Nanobody design against Deinococcus 7,8-dihydroneopterin aldolase

Target sequence: MNSRVVLQGLEFFARHGVFAAETELGARFVVDAELHYPFADLNDDLSGAVNYAEAYALIAQLVTQERFDLIETLAARIARGLLAAHLPLQRVTVRVHKPAAPVAGIFRDIYAELTLDRETQSA

Starting nanobody sequence: EVQLLESGGGLVQPGGSLRLSCAASGRTFEVPIIGWFRQAPGKGREFVATIRTFIGTTYYGDSVKGRFTISRDNSKNTAYLQMNSLRAEDTAVYYCAAGPVSGGGMTKPGDYQYWGQGTQVTVSS

Predicted structure:
Amino acid sequence: MNSRVVLQGLEFFARHGVFAAETELGARFVVDAELHYPFADLNDDLSGAVNYAEAYALIAQLVTQERFDLIETLAARIARGLLAAHLPLQRVTVRVHKPAAPVAGIFRDIYAELTLDRETQSA
Amino acid sequence: EVQLLESGGGLVQPGGSLRLSCAASGRTFEVPIIGWFRQAPGKGREFVATIRTFIGTTYYGDSVKGRFTISRDNSKNTAYLQMNSLRAEDTAVYYCAAGPVSGGGMTKPGDYQYWGQGTQVTVSS
Repeated sequence: MNSRVVLQGLEFFARHGVFAAETELGARFVVDAELHYPFADLNDDLSGAVNYAEAYALIAQLVTQERFDLIETLAARIARGLLAAHLPLQRVTVRVHKPAAPVAGIFRDIYAELTLDRETQSA
Repeated sequence: EVQLLESGGGLVQPGGSLRLSCAASGRTFEVPIIGWFRQAPGKGREFVATIRTFIGTTYYGDSVKGRFTISRDNSKNTAYLQMNSLRAEDTAVYYCAAGPVSGGGMTKPGDYQYWGQGTQVTVSS
């Protein structure tokens, strides 16, 4: 399975984190989502197909309308939600970036990454 | 994790109109497909209409095409079924249903994971 649609660099302002400054002032978060599903047999037909606008809406809802202490938790919620909402998805990879993470140091970025495969009969 | 609450049913004369509402709550972003089914006494659930909430495409059962319109208000997580030119055969309990994008059709009850309790529509003179 080698096909995917990628939503890359989705930017949000939100209040995830454990420090008071994070929850009071908020920060910029960036989300990437890789939606893995077969492209064969789509017949250029949106009916029943995975749609990136619906995926974006799910991500936006979770990032802006819910609050989590850990970006790992947010990444897991996004991944599980994407799989739940779009049954053709076979795998999702989610990255939640926190470039302004309150870490003393010089860095370009800090992110959590989660890849989930759809499991038959294990649910 | 998703709850659906129908409203707007009632008694109406033939030729009249009703608007049904389906308010969704919970993890509604996991169920982008909202539909309506109906069940008359002694019958199975019949597909009425469905909408794919974020892209707006709609599908209708043959018996209601041209008379019923499904719509949504995403800011309220609510879908509406406008029923015009009502007939005696439209009498039924109407159920709101919500489900994921399945890769297949949207017209069968098995395509939907969550269901409301139903609201009665009675068309009688």

The site on the aldolase combines helical residues, including E54, L58, Q61, L62, A84 and A85, with loop residues such as A49 and L87. In the starting nanobody, F29 of CDR1 rests on target L58, Q61 and L62. R52 of CDR2 forms a salt bridge with target E54 and hydrogen bonds to the backbone of target L46 and A49. CDR3 runs past target G48 and A85 to L87.

All structures and outcomes here are computed predictions, and none has been tested experimentally. Numbering is sequential along each chain and follows no antibody scheme. Substitutions are always in the nanobody, and each step is compared with the current lead, initially the starting design.

When F29->Y and F54->A are introduced in step 1, predicted binding improves. In CDR1, Y29 keeps the ring contacts with target L58, Q61 and L62. In CDR2, the much smaller A54 still meets target E54 but no longer reaches A57, while nanobody I55 shifts from target L46 to N51. Nanobody E30 also loses target G81. Removing a bulky ring may let CDR2 settle differently, though neither substitution can be credited alone. Both are carried forward.

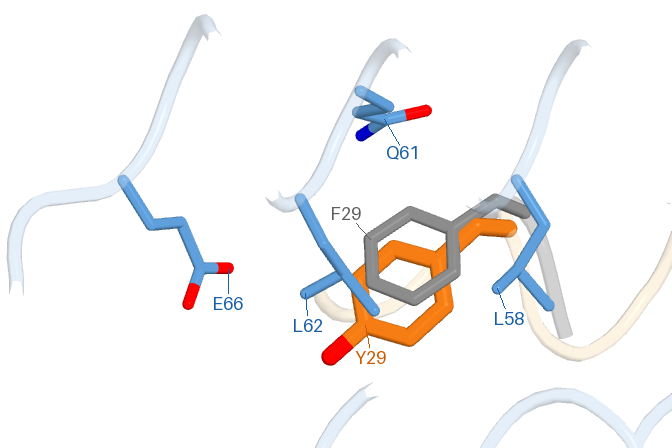
F29->Y beside target L58, Q61 and L62, with the old side chain gray, the new one orange and target residues blue. The close-ups each come from a single predicted structure, whose polar contacts are dashed; the discussion ignores those that don't recur across predictions.

Step 2 checks Y29->E, R52->Y, G103->S and M106->L in silico, and the set looks like a major downgrade. No reliable pose emerges. Glutamate puts a charge where Y29 lies against two target leucines, and tyrosine cannot replace the salt bridge from R52 to target E54. Either could be costly. In CDR3, G103 bonds to the backbone of target G48 in the lead, while M106 has no lasting contact.

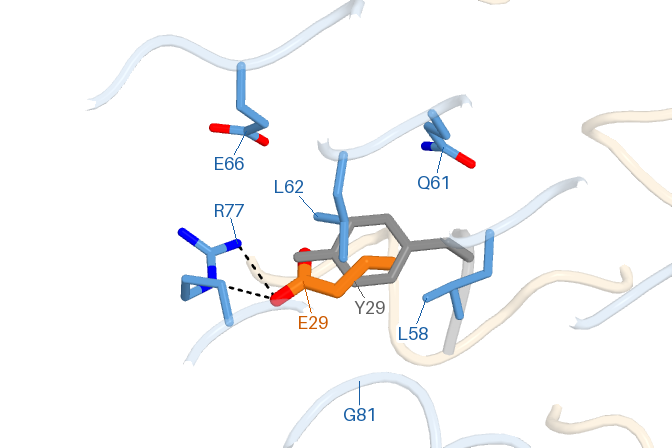
Y29->E with target L58, Q61, L62 and E66.

In step 3, Y29->R, P100->S, S102->G and G103->R are likely to be highly detrimental to binding. The variant cannot be placed with confidence. Arginine brings a charge to the leucine patch, and serine removes the proline ring that sits on target A85 and L87. With three substitutions close together, CDR3 may also change shape.

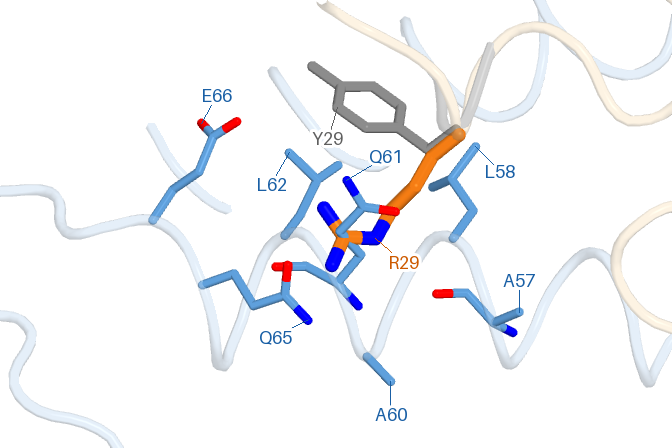
Y29->R, overlaid on the earlier design's pose, near target L58, Q61 and L62.

If E30->S and P100->L go ahead in step 4, the current lead is predicted to remain by far the better binder. The variant's position is uncertain. Serine shortens the CDR1 side chain that touches target A84. Leucine keeps position 100 nonpolar, so greasiness alone may not be enough against target A85 and L87, although the effect of S30 cannot be separated out.

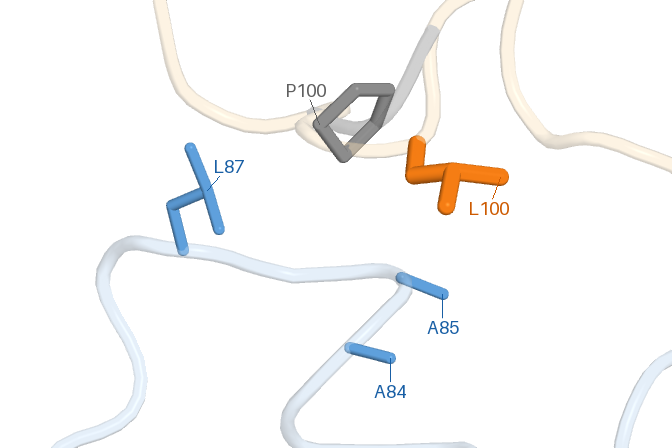
P100->L, overlaid on the earlier design's pose, with target A84, A85 and L87.

When R52->P and G104->L are applied in step 5, contact with the target should weaken sharply. No convincing complex forms. Proline offers neither the charge that pairs with target E54 nor the donors that reach the backbone of target L46 and A49. Leucine adds bulk at a CDR3 glycine that only grazes target G48.

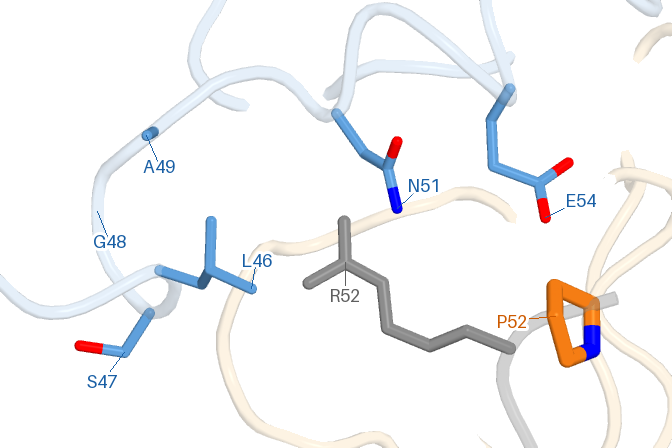
R52->P with target L46, A49, N51 and E54.

Step 6 introduces Y29->F and G103->H, and modelled binding declines steeply. The pose becomes unreliable. Phenylalanine already fits against target L58, Q61 and L62 in the starting design, which casts suspicion on H103, at a position whose backbone bonds to target G48. The contacts do not settle the cause.

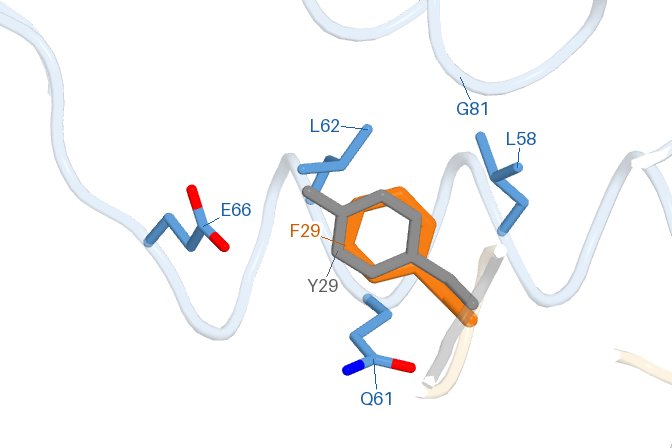
Y29->F, overlaid on the earlier design's pose, beside target L58, Q61 and L62.

Checked in silico, step 7's R27->D, E30->T, R52->N and Y59->S look like a severe downgrade. There is no trustworthy pose. Aspartate in CDR1 could in principle relieve the repulsion between nanobody R27 and target R77. However, the short, neutral N52 gives up the salt bridge to target E54, a plausible source of the loss. The other two substitutions alter a contact with target A84 and a glancing one with target S47.

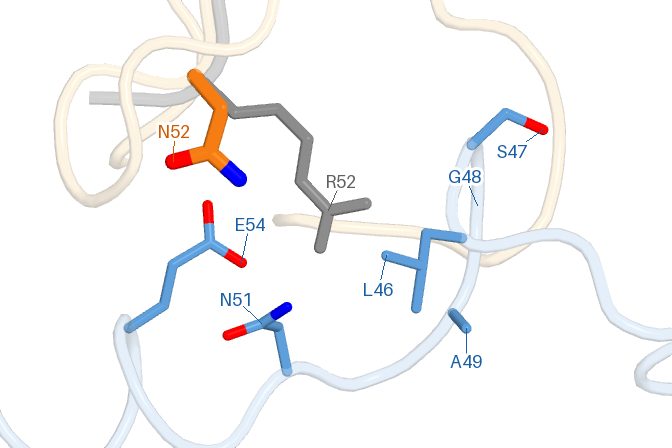
R52->N, overlaid on the earlier design's pose, with target L46, A49 and E54.

Y29->N, E30->K, P32->F and Y59->R, in step 8, are likely to be very damaging to binding. The nanobody finds no dependable position. Small, polar asparagine seems a poor partner for target L58 and L62, and phenylalanine may crowd target A85, where the compact P32 of CDR1 rests. Positive charges also arrive near target A84 and S47, so the blame cannot be assigned.

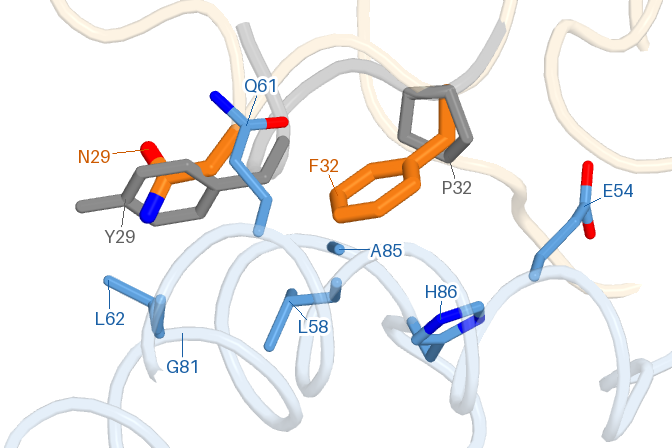
Y29->N and P32->F, overlaid on the earlier design's pose, with target L58, L62 and A85.

If step 9's R52->K and G103->N go ahead, the current lead is expected to stay well ahead. K52 still lies against target E54, but the salt bridge and the hydrogen bonds to target L46 and A49 are gone. N103 touches target P88 and loses the backbone bond to G48, while nanobody Y29 picks up target G81. Positive charge alone does not preserve the pairing here, perhaps because lysine lacks the reach and multiple donors of arginine.

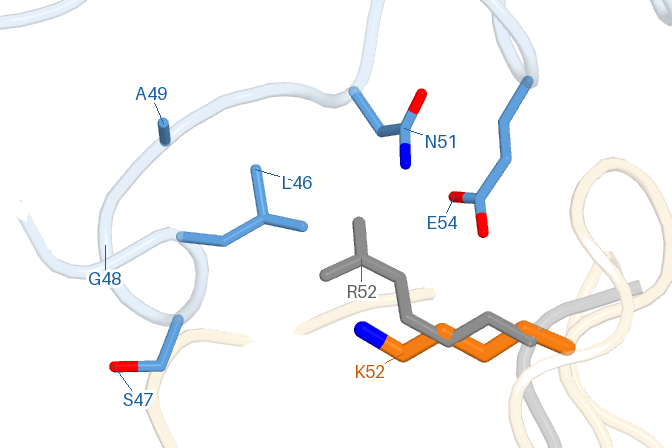
R52->K with target L46, A49, N51 and E54.

When Y59->Q and G103->Y are applied in step 10, binding should persist about unchanged. Q59 drops a marginal CDR2 contact with target S47, and Y103 trades the backbone bond to target G48 for packing on P88. Position 103 can therefore hold a large side chain in this setting. Since N103 makes the same trade, the loss in step 9 more probably comes from K52. The current lead stays.

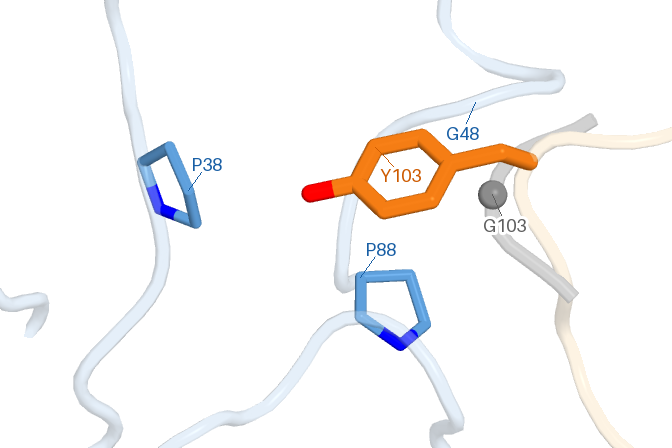
G103->Y with target P38, G48 and P88.

With R52->Y and I55->R introduced in step 11, predicted binding falls a long way. No pose is well supported. Position 52 again loses its salt bridge to target E54, and a long, charged side chain replaces the isoleucine lying on target N51. An arginine three positions along apparently cannot stand in for R52.

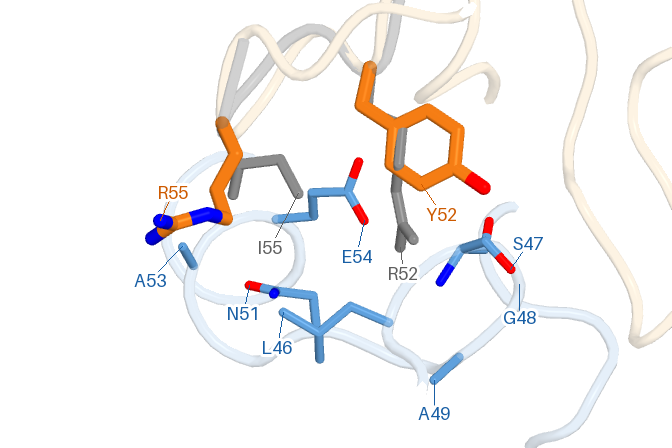
R52->Y and I55->R, overlaid on the earlier design's pose, with target N51, A53 and E54.

Step 12 checks V31->A, I34->M, G105->I and Q113->K in silico, and they look like an upgrade. None of these CDR1 and CDR3 positions holds a steady target contact before or after, so the effect is probably indirect, through loop shape. Nanobody S102 now packs on target L87, G104 makes a backbone bond with target S47, and Y29 reaches target G81.

Meanwhile nanobody I55 leaves target N51, and R52 loses its bonds to the backbone of target L46 and A49. Those bonds thus appear more dispensable than its salt bridge. All four substitutions are carried forward.

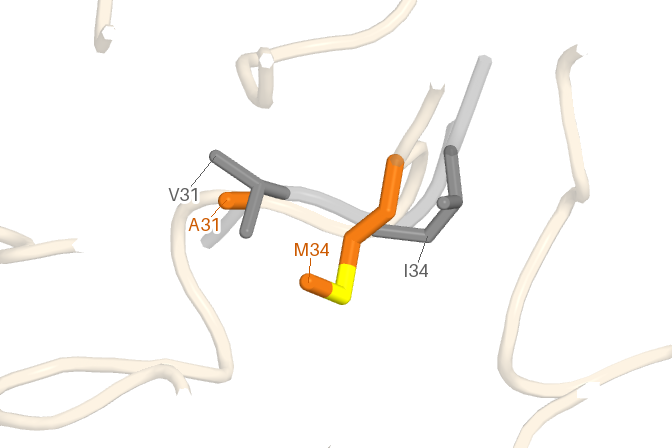
V31->A and I34->M, with no target residue close enough to be drawn.

In step 13, Y29->I and M106->Q are likely to benefit binding. I29 gives up target G81 but keeps L58, Q61 and L62, so this patch does not require an aromatic ring. Position 106 stays out of steady contact. Nanobody S102 gains a hydrogen bond to the backbone of target S47 and packs on P88, and I55 gains target A53.

Nanobody R27 is no longer close to the like-charged target R77, while the T28 hydrogen bond to target Q61 and the A54 contact with target E54 disappear. The gain may reflect this wider resettling, and belongs to the pair. Both substitutions join the lead.

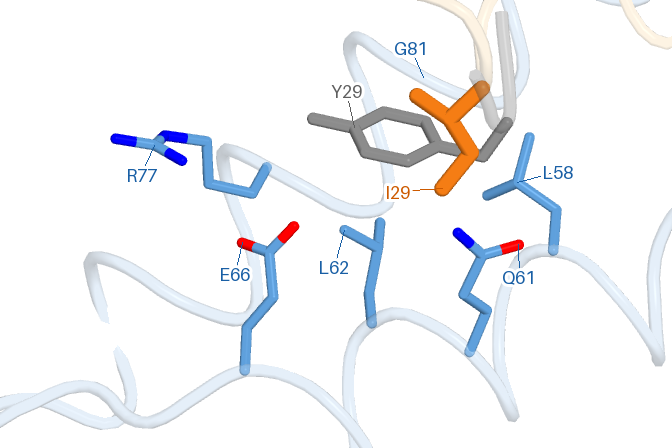
Y29->I beside target L58, Q61 and L62.

If I55->L, S102->E, G103->D and G104->R go ahead in step 14, the current lead is predicted to be much the better binder. The variant has no credible pose. In the lead, nanobody G103 bonds backbone to backbone with target L46 and A49, and G104 does so with L46. Three charged side chains in a row could disrupt this close approach and the S102 bond to target S47. Leucine also reshapes the contact with target A53 and E54.

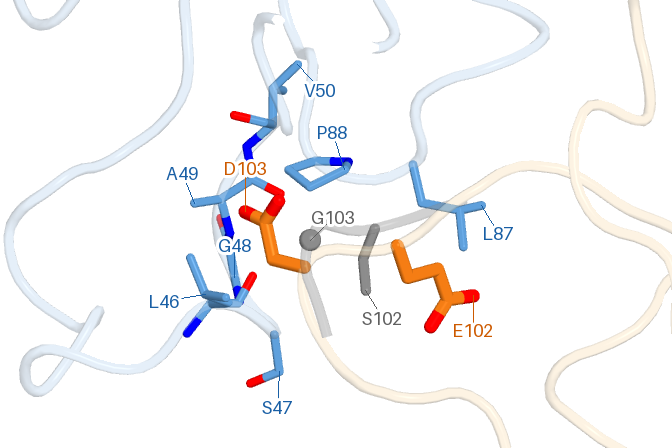
S102->E and G103->D, overlaid on the earlier design's pose, with target L46, S47, A49 and P88.

When I55->N and P100->V are applied in step 15, contact with the target should weaken greatly. Confidence in the pose is lost. Asparagine puts a polar group where isoleucine packs on target A53 and E54. Valine is close to proline in size, but lacks the ring that may hold CDR3 in place over target A85 and L87.

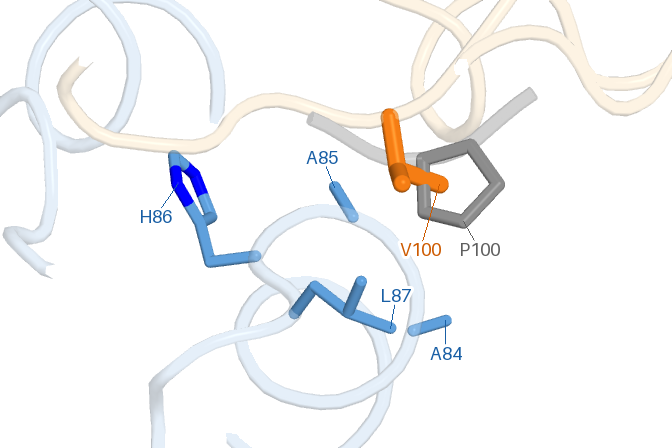
P100->V with target A84, A85, H86 and L87.

Step 16 introduces P100->G and S102->T, and computed binding drops heavily. G100 only brushes target A85 and L87. T102 packs on target S47, L87 and P88 but lacks serine's hydrogen bond to S47, and nanobody V101 adds target H86. The extra packing apparently cannot make up for the missing proline ring and hydrogen bond.

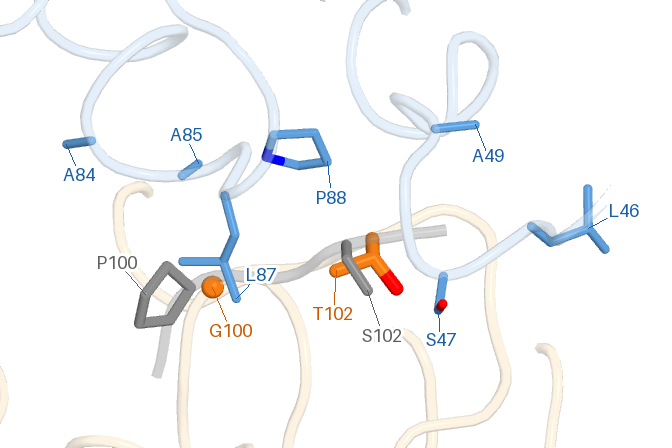
P100->G and S102->T with target S47, A85, L87 and P88.

Checked in silico, P100->I and S102->V in step 17 look like a large downgrade. The complex cannot be modelled reliably. Valine has no hydroxyl to offer the backbone of target S47, and isoleucine, though nonpolar like target A85 and L87, does not constrain the loop as proline does.

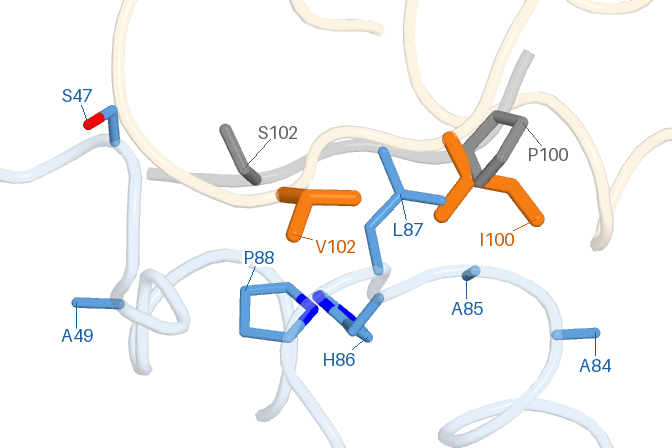
P100->I and S102->V, overlaid on the earlier design's pose, with target S47, A85, L87 and P88.

I55->L and S102->T, in step 18, are likely to be detrimental to binding. L55 keeps target A53 and E54. T102 keeps the hydrogen bond to target S47 and the contact with P88, and adds packing on S47 and L87, so the contacts do not explain the decline. It is milder than in step 16, which also has T102, suggesting that P100->G accounts for much of that larger loss.

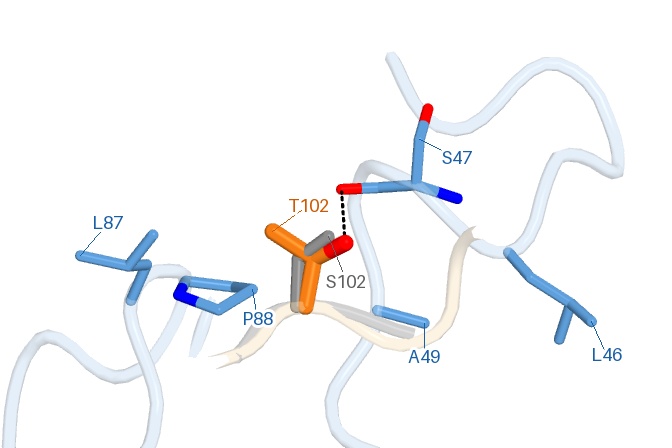
S102->T with target S47, L87 and P88.

The best design overall is the lead from step 13, which has a confidently modelled interface and is predicted to bind far better than the start. It carries F29->I, V31->A, I34->M, F54->A, G105->I, M106->Q and Q113->K.

Final nanobody sequence: EVQLLESGGGLVQPGGSLRLSCAASGRTIEAPIMGWFRQAPGKGREFVATIRTAIGTTYYGDSVKGRFTISRDNSKNTAYLQMNSLRAEDTAVYYCAAGPVSGGIQTKPGDYKYWGQGTQVTVSS

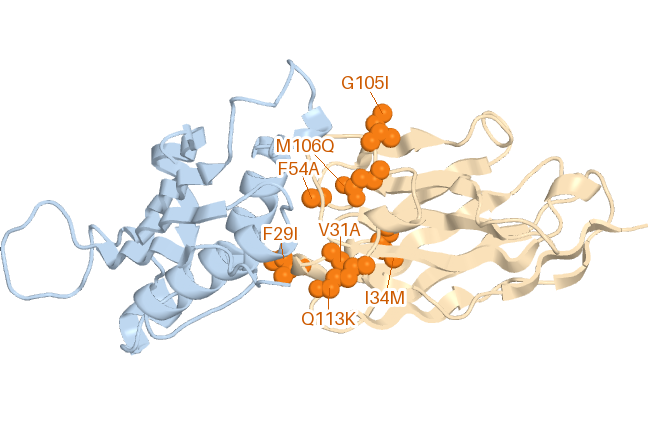
The whole final complex, with the target pale blue, the nanobody pale orange and side chains that differ from the start as orange spheres.

For this target, the predictions favor a hydrophobic side chain at nanobody position 29 against target L58, Q61 and L62, with isoleucine in the best design and aromatics also accommodated. Nanobody E30 and P32 rest on target A84 and A85. In CDR2 the predictions favor R52 for its salt bridge to target E54 and I55 against target A53 and E54, while position 54 can be small.

In CDR3 they favor P100 on target A85 and L87, followed by a stretch that binds largely through backbone. V101 pairs with target A85 and L87, the small, polar S102 bonds to target S47, and G103 and G104 reach target L46, with G103 also bonding to A49. Tyrosine is tolerated at 103 in an earlier lead, and positions outside direct contact are worth varying.

The predictions argue against replacing R52 or P100, even with similar residues, against charged or small polar side chains at 29, and against loading positions 102 to 104 with charge. Every step changes several residues at once, so these preferences are inferred from recurring patterns.